The target is a barstar (barnase inhibitor) domain-containing protein from Catonella, and the sequence used here may be a single domain of it. The binder is a 119-residue nanobody. All structures and binding effects described here are computed, and none has been measured.

Target sequence: MYTKYFDLKRRAVSMEEIVIDCGEMATKAMAHSYLEGVFNLEEDSITDTDTLLEYLLSIEDSTEITFEDVDLLEINLGEYGQEILDTFEQAEQSNENIKLV

Starting nanobody: EVQLVESGGGLVQPGGSLRLSCAASGFHFRFYAMSWVRQAPGKGLEWVSYINHKGDTINYADSVKGRFTISRDNSKNTLYLQMNSLRAEDTASYYCARVSSGTYVATVWGQGTLVTVSS

Predicted complex (target, then binder):
């Protein structure tokens, strides 16, 4: 297992750096629960990709998001895994505060 | 449906250059590591090169290092292989491959494009 080197830049502006471990999203229910935890959301805040998009569009802090082991989304969730990626890409296109790295 | 389509192969003299392209569709290309793999006539598969999703981790087989350059353009969903200083032993069908996380094993393959290096 390779440990990614983290280059933390010390700046005055708060910047969210989020790593999404795709291995934690083994089922649709686990994906929703995991994403709620990652984004510090209340239980049942994410119930589908539309509610996920709604949240992502509401983000006001500069946020960088990295996906680890992205192939596991397709392996574990099939088409729904692709819908999740669609949702993050759509959010990046519509919300200047989000950058997928 | 997931597709990878290679192009740019052909007949070239030793010492020449070719640029292969691989057009990806049906999946979110920008998130996946990619590889080039080749198969010489009558031989097994040989891994050629790897590039991660961001393009900042790149590896080459020793046999092509210094002569081939892998690159990608995520805005065009396209993978490239620039092949310089071609040799007869580079003659092969070249395949673009989507790589499985952590194992570098391909999960999706193109149809291949034939490169023939001959005087």
């Amino acid at each position: 297992m390779y440990t990614k080197y983290f280059d933390l830049k010390r700046r005055a502006v708060s910047m969210e750096e989020i790593v999404i471990d795709c291995g934690e999203m083994a089922t649709k229910a686990m994906a929703h629960s995991y994403l709620e935890g990652v984004f510090n959301l209340e239980e049942d805040s994410i119930t589908d990709t539309d509610t996920l998009l709604e949240y992502l569009l509401s983000i006001e802090d500069s946020t960088e998001i990295t996906f680890e082991d992205v192939d596991l989304l397709e392996i574990n969730l099939g088409e729904y895994g692709q819908e999740i990626l669609d949702t993050f890409e759509q959010a990046e296109q519509s919300n200047e505060n989000i950058k997928l790295v | 449906e997931v597709q990878l389509v290679e192009s740019g192969g052909g007949l070239v003299q030793p010492g020449g250059s070719l640029r292969l392209s691989c057009a990806a569709s049906g999946f979110h290309f920008r998130f996946y590591a990619m590889s080039w793999v080749r198969q010489a006539p009558g031989k097994g598969l040989e891994w050629v090169s790897y590039i991660n999703h961001k393009g900042d981790t790149i590896n080459y087989a020793d046999s092509v290092k210094g002569r081939f350059t892998i690159s990608r353009d995520n805005s065009k969903n396209t993978l490239y292989l620039q092949m310089n200083s071609l040799r007869a032993e580079d003659t092969a069908s070249y395949y673009c491959a989507r790589v499985s996380s952590g194992t570098y094993v391909a999960t999706v393959w193109g149809q291949g494009t034939l490169v023939t290096v001959s005087s």

Numbering runs sequentially along each chain and follows no antibody scheme. The site takes in the target's helical residues V70, D71, L72, E74, Q82, L85, D86, E89 and E92, strand residues F67 and L100, and loop residues D69 and V101. Each mutant is built on the best design so far, called the parent, and compared with it. Mutations are always in the binder. The first parent is the starting nanobody, which the model cannot place on the target with confidence.

When F to M at position 31 (CDR1) and K to F at position 54 (CDR2) are introduced, the predicted complex is weaker. An aromatic ring becomes a flexible chain, and a positive charge becomes a ring. Neither design has a dependable pose, so contacts cannot explain the result.

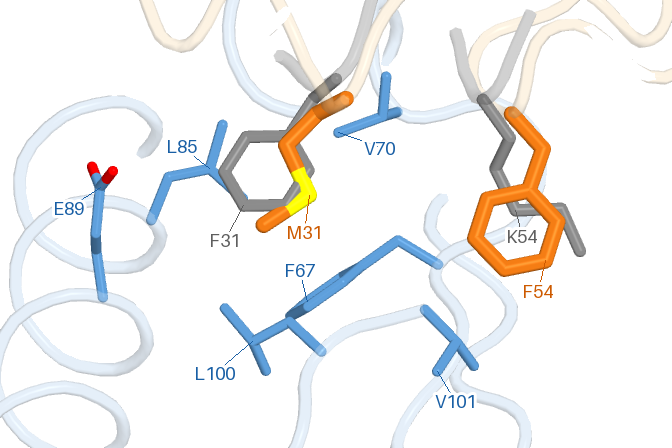
F to M at 31 and K to F at 54 near target F67, V70, L85 and V101, with old side chains gray, new ones orange and target residues blue. Only one of the repeated predictions is pictured each time, with dashes for its possible hydrogen bonds; only those that persist from model to model count as bonds in the text.

Given Y to L at position 32 (CDR1) and R to V at position 98 (CDR3), the model expects diminished binding. Both swap groups able to hydrogen bond for plain hydrocarbon. Placement stays uncertain, and their effects cannot be separated.

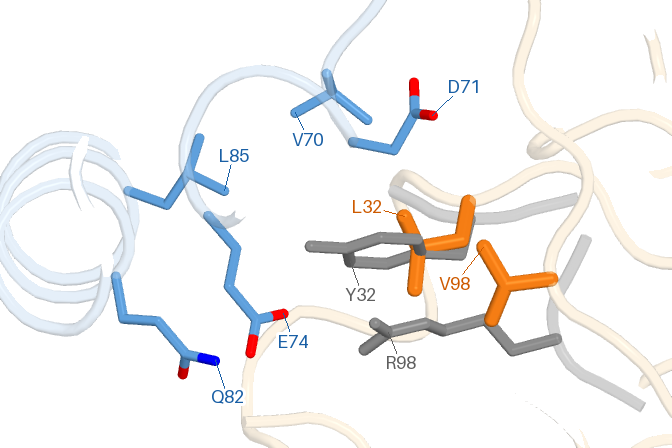
Y to L at 32 and R to V at 98, with target V70, D71, E74 and Q82.

The mutant with only R to S at position 98 is predicted to bind less tightly than the parent. There is no reliable pose to inspect, but losing a positive charge may be costly against so acidic a target.

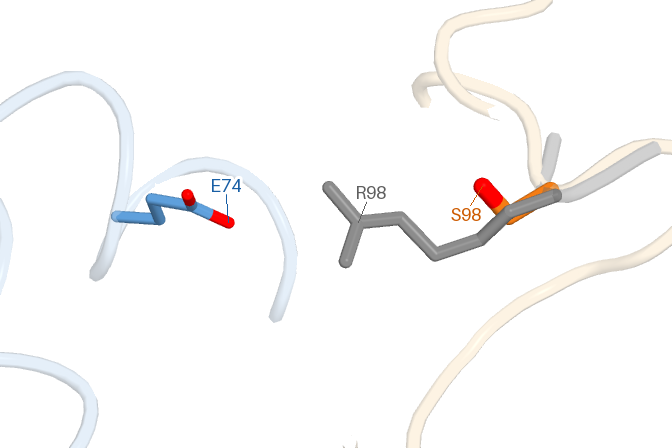
R to S at 98, with target E74.

For F to W at position 31 with K to R at position 54, the computed call is unfavorable. These conservative mutations enlarge the ring and keep the charge, yet the binder still finds no settled position.

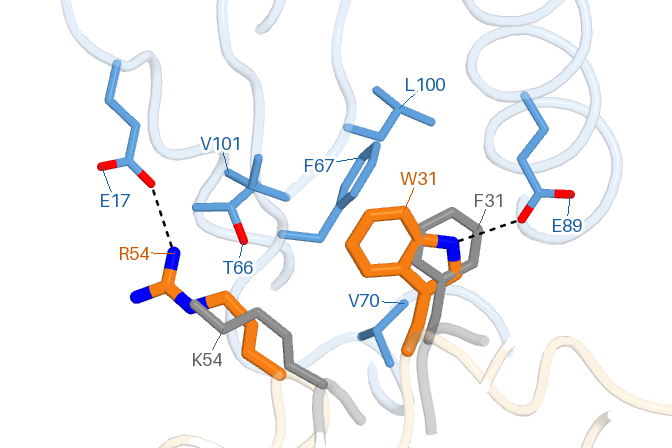
F to W at 31 and K to R at 54, with target E17, F67, V70 and V101.

In the model, Y to S at position 32 seems to hurt binding. Serine keeps a hydroxyl but lacks the ring and its reach. That hints at a role for the ring, though there are no trustworthy contacts to check.

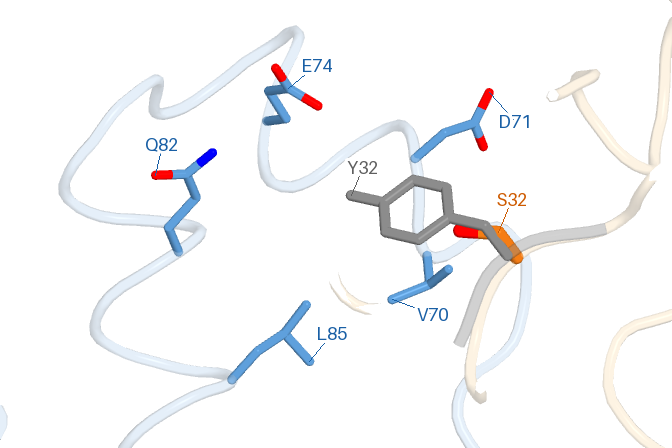
Y to S at 32, with target V70, D71, Q82 and L85.

With H to L at position 28 (CDR1) and S to H at position 101 (CDR3), the modelled complex is weaker. One position loses a polar ring and the other gains one. The pose remains unresolved, leaving the cause open.

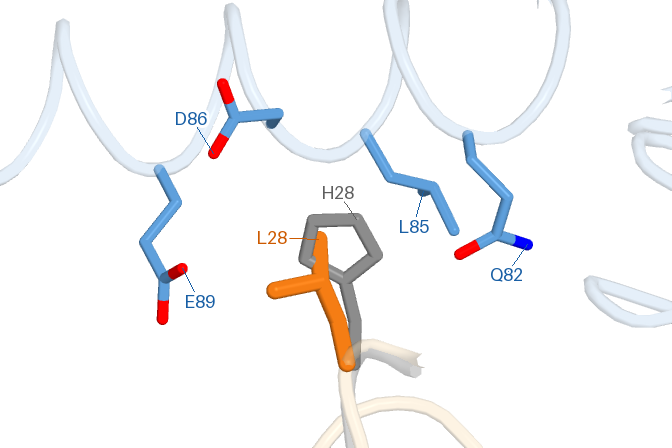
H to L at 28, with target Q82, L85, D86 and E89.

Given F to G at position 31, binding is expected to fall. Glycine removes the side chain and loosens the backbone. Either could matter, and without a credible pose the two cannot be told apart.

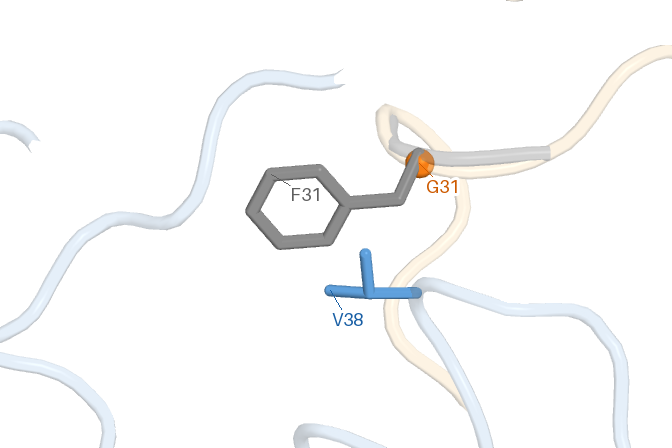
F to G at 31, with the old binder laid onto the new pose and target V38 drawn.

The mutant carrying F to T at position 31 and Y to D at position 32 is predicted to bind less tightly than the parent. It gives up neighboring aromatic rings and brings a negative charge toward an acidic protein. Again no pose is firm enough to test these explanations.

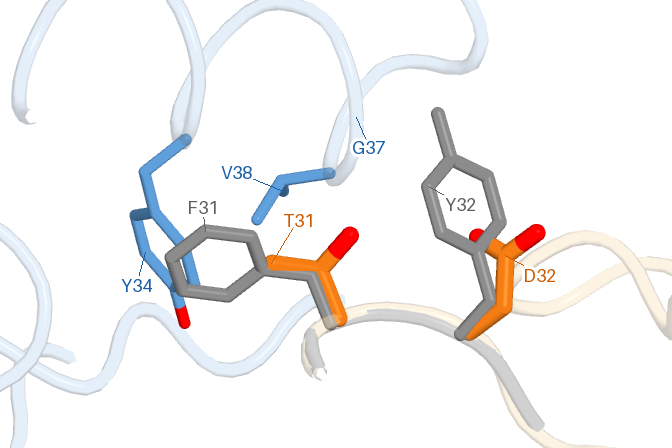
F to T at 31 and Y to D at 32, with the old binder laid onto the new pose and target Y34, G37 and V38 drawn.

For K to T at position 54 with G to Y at position 102 (CDR3), the computed call is favorable, and a confident pose appears. The new side chains make only glancing contact, T54 with target V101 and Y102 with target D69 and D71. Much of the interface comes from unchanged binder residues, notably H28, F31 and Y32. Replacing glycine may steady CDR3, and threonine may fit the edge of the site better than lysine, but neither can be credited alone. This mutant becomes the parent.

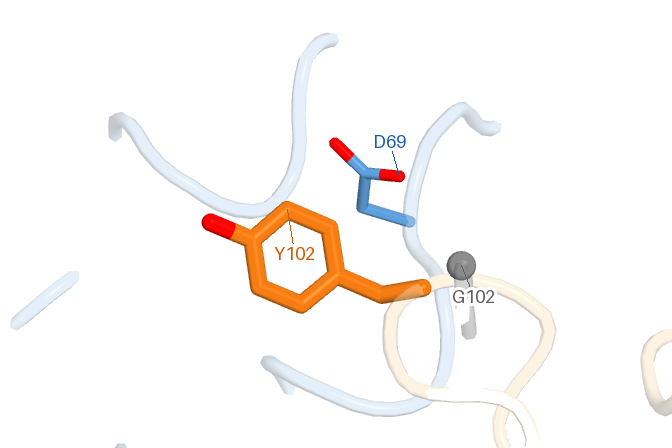
G to Y at 102, with target D69.

F to L at position 31 with S to D at position 101 seems to hurt predicted binding. In the parent, F31 rests against target F67, V70, L85, E89 and L100, a mostly hydrophobic patch, while S101 hydrogen bonds to target D71, including through the backbone. The mutant has no reliable pose. Leucine may underfill the patch, and aspartate may be repelled by D71.

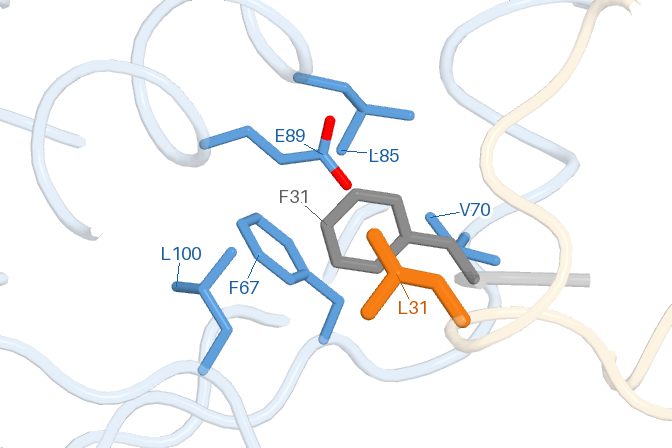
F to L at 31, with target F67, V70, L85, E89 and L100.

When H to Y at position 28 and Y to Q at position 32 are introduced, the predicted complex is much weaker. The parent's H28 lies against target L85, D86 and E89, hydrogen bonding to E89 and the D86 backbone. Its Y32 covers target V70 and hydrogen bonds to Q82. The mutant loses the defined pose, perhaps because tyrosine is too long to reproduce histidine's bonds, or because glutamine covers V70 poorly.

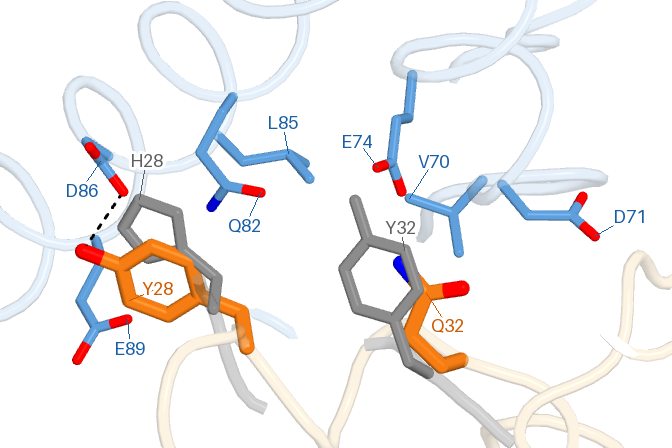
H to Y at 28 and Y to Q at 32, with target V70, Q82, L85, D86 and E89.

Given F to Y at position 31, the model expects essentially unaltered binding. The ring still meets target F67 and V70, and tyrosine adds hydrogen bonds to the backbone of F67 and V101, but it leaves L85, E89 and L100. The pose shifts. Binder H28 gives up packing on target L85 and D86 and its bond to E89, instead contacting L100 and bonding to E92. Gains and losses appear to cancel, and the parent stays.

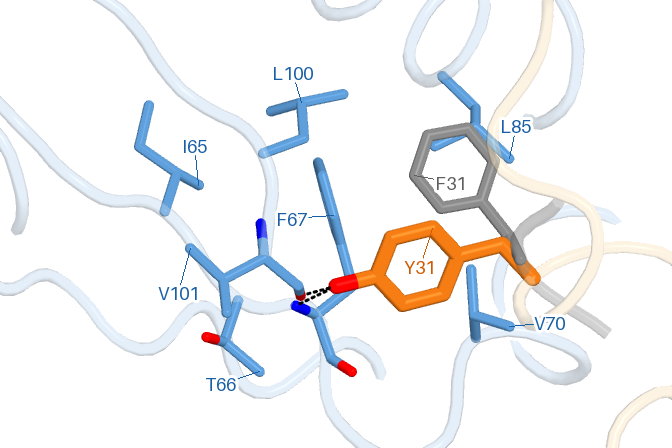
F to Y at 31, with target F67, V70, L85, L100 and V101.

The mutant with Y to P at position 32 is predicted to bind far less tightly than the parent, and can no longer be placed reliably. Proline has neither the ring that covers target V70 nor the hydroxyl to reach Q82, and it may distort CDR1. Together with the serine result, this suggests that the position needs a sizeable side chain.

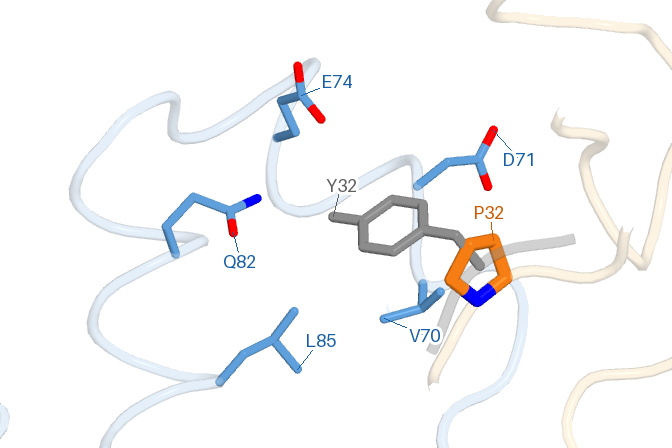
Y to P at 32, with target V70, D71, Q82 and L85.

For V to T at position 105 with A to L at position 106, both in CDR3, the computed call is strongly favorable. Neither position keeps steady contact with the target, before or after. The differences appear in CDR1, where H28 gains packing and a hydrogen bond with target Q82 and trades packing on D86 for a new hydrogen bond to it. Binder Y32 loses its bond to Q82. The pair may act indirectly by shaping CDR3, though the contacts do not fully explain so large a gain. Both mutations pass into the new parent.

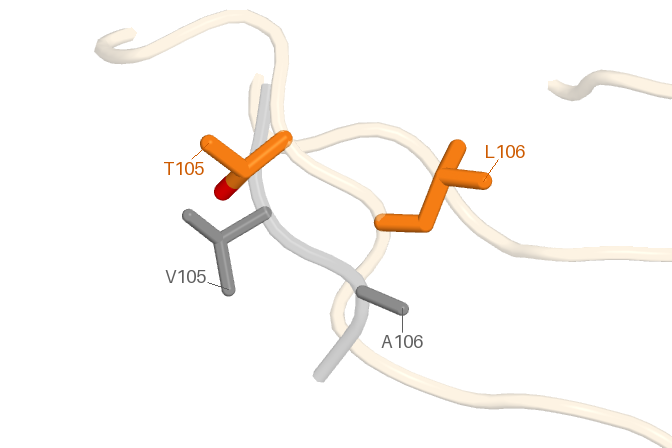
V to T at 105 and A to L at 106, with no target residue close enough to draw.

In the model, F to L at position 27 (CDR1) with R to A at position 98 seems to hurt binding badly. Position 27 has no lasting target contact in either design. R98, however, forms a salt bridge with target E74 that alanine cannot make, and new packing of binder S101 on target D69 does not compensate. The lost bridge is a likely cause, consistent with the serine and valine mutants at 98, although F27 may also support CDR1 from within.

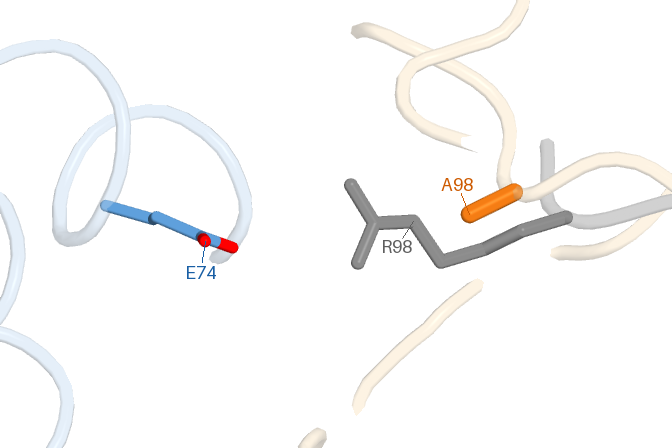
R to A at 98, with target E74.

With F to L at position 31 and T to L at position 54, the modelled complex is much weaker and its pose becomes uncertain. In the parent, F31 fills the hydrophobic patch and T54 leans on target V101. Leucine may be too small at 31 or too bulky at 54. Both mutants with L31 fare poorly, but each carries a second mutation.

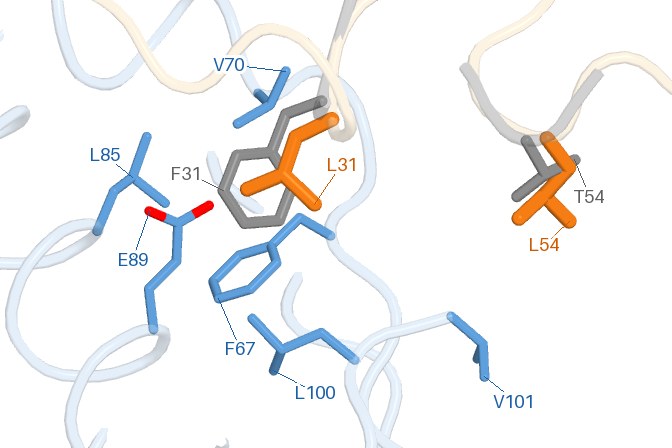
F to L at 31 and T to L at 54, with target F67, V70, L85, L100 and V101.

Given F to Y at position 31 and S to I at position 101, the model expects sharply diminished binding. No dependable pose remains to show either the ring's packing or the bonds that S101 made to target D71. Y31 alone is neutral on the previous parent, so suspicion falls on isoleucine, whose branched bulk may crowd D71. The change of parent keeps this tentative.

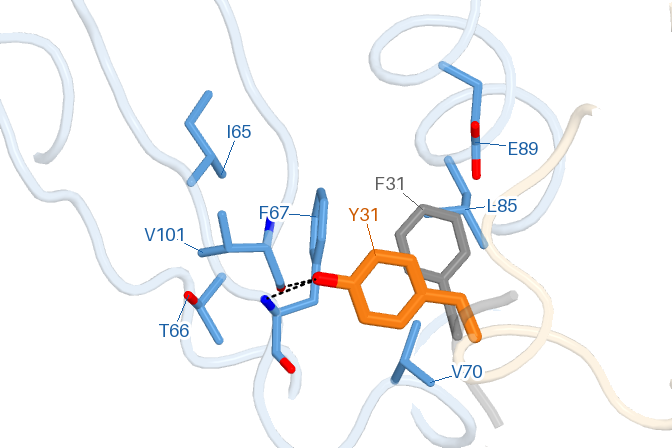
F to Y at 31, with target F67, V70, L85, E89 and V101.

The mutant with S to P at position 101 is predicted to bind more tightly than the parent. Serine's hydrogen bonds to target D71 give way to proline packing against D69 and D71, so those bonds are evidently dispensable. The compact ring may hold CDR3 in a suitable shape while fitting where histidine, aspartate and isoleucine might not. The mutation is kept.

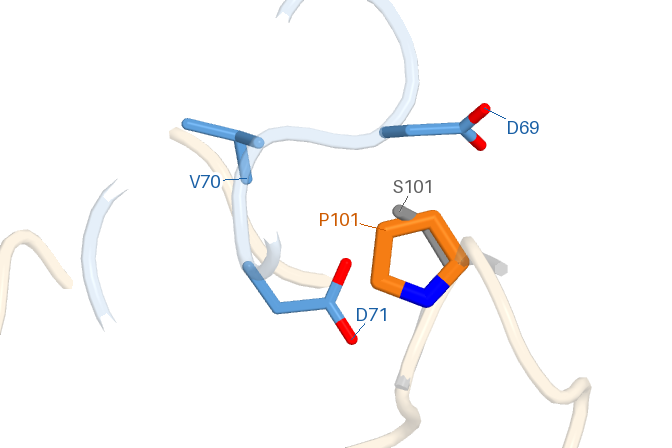
S to P at 101, with target D69, V70 and D71.

This mutant is the best design overall, with a confidently modelled interface and far better predicted binding than the start. It carries K to T at 54, S to P at 101, G to Y at 102, V to T at 105 and A to L at 106.

Final sequence: EVQLVESGGGLVQPGGSLRLSCAASGFHFRFYAMSWVRQAPGKGLEWVSYINHTGDTINYADSVKGRFTISRDNSKNTLYLQMNSLRAEDTASYYCARVSPYTYTLTVWGQGTLVTVSS

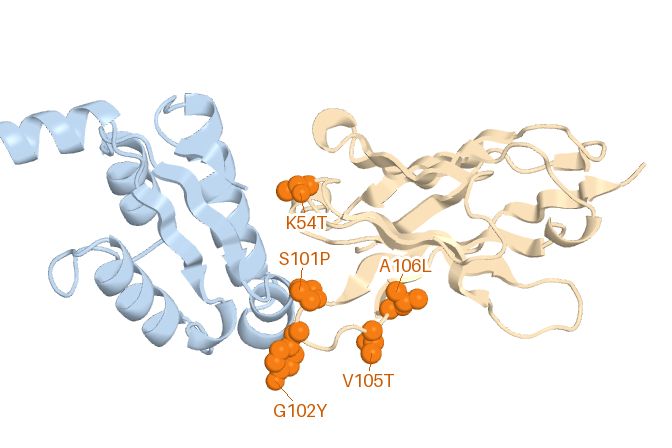
The whole final complex, with the target pale blue, the binder pale orange and side chains that differ from the start as orange spheres.

The predictions favor a binder that puts an aromatic ring on the target's hydrophobic patch and meets the surrounding acids with basic or hydrogen-bonding groups. In CDR1, F31 covers target F67, V70, L85 and L100, with tyrosine tolerated in one background, and Y32 lies against V70 and D71. Binder H28 packs against target Q82 and L85 and hydrogen bonds to D86 and E89. Binder R30, never varied, forms salt bridges with target E89 and E92 and bonds to the L100 backbone.

In CDR3, the model favors R98 paired with target E74, a compact P101 against D69 and D71, and Y102 against D69 and L72, while the unvaried S100 hydrogen bonds to D71. T54 is favored only as tested with Y102, and T105 and L106 only as a pair, acting without steady target contact. The predictions argue against removing the ring at 31 or 32 or the charge at 98. Less certainly, since these come with other mutations, they also argue against replacing H28 or putting a bulky or acidic side chain at 101.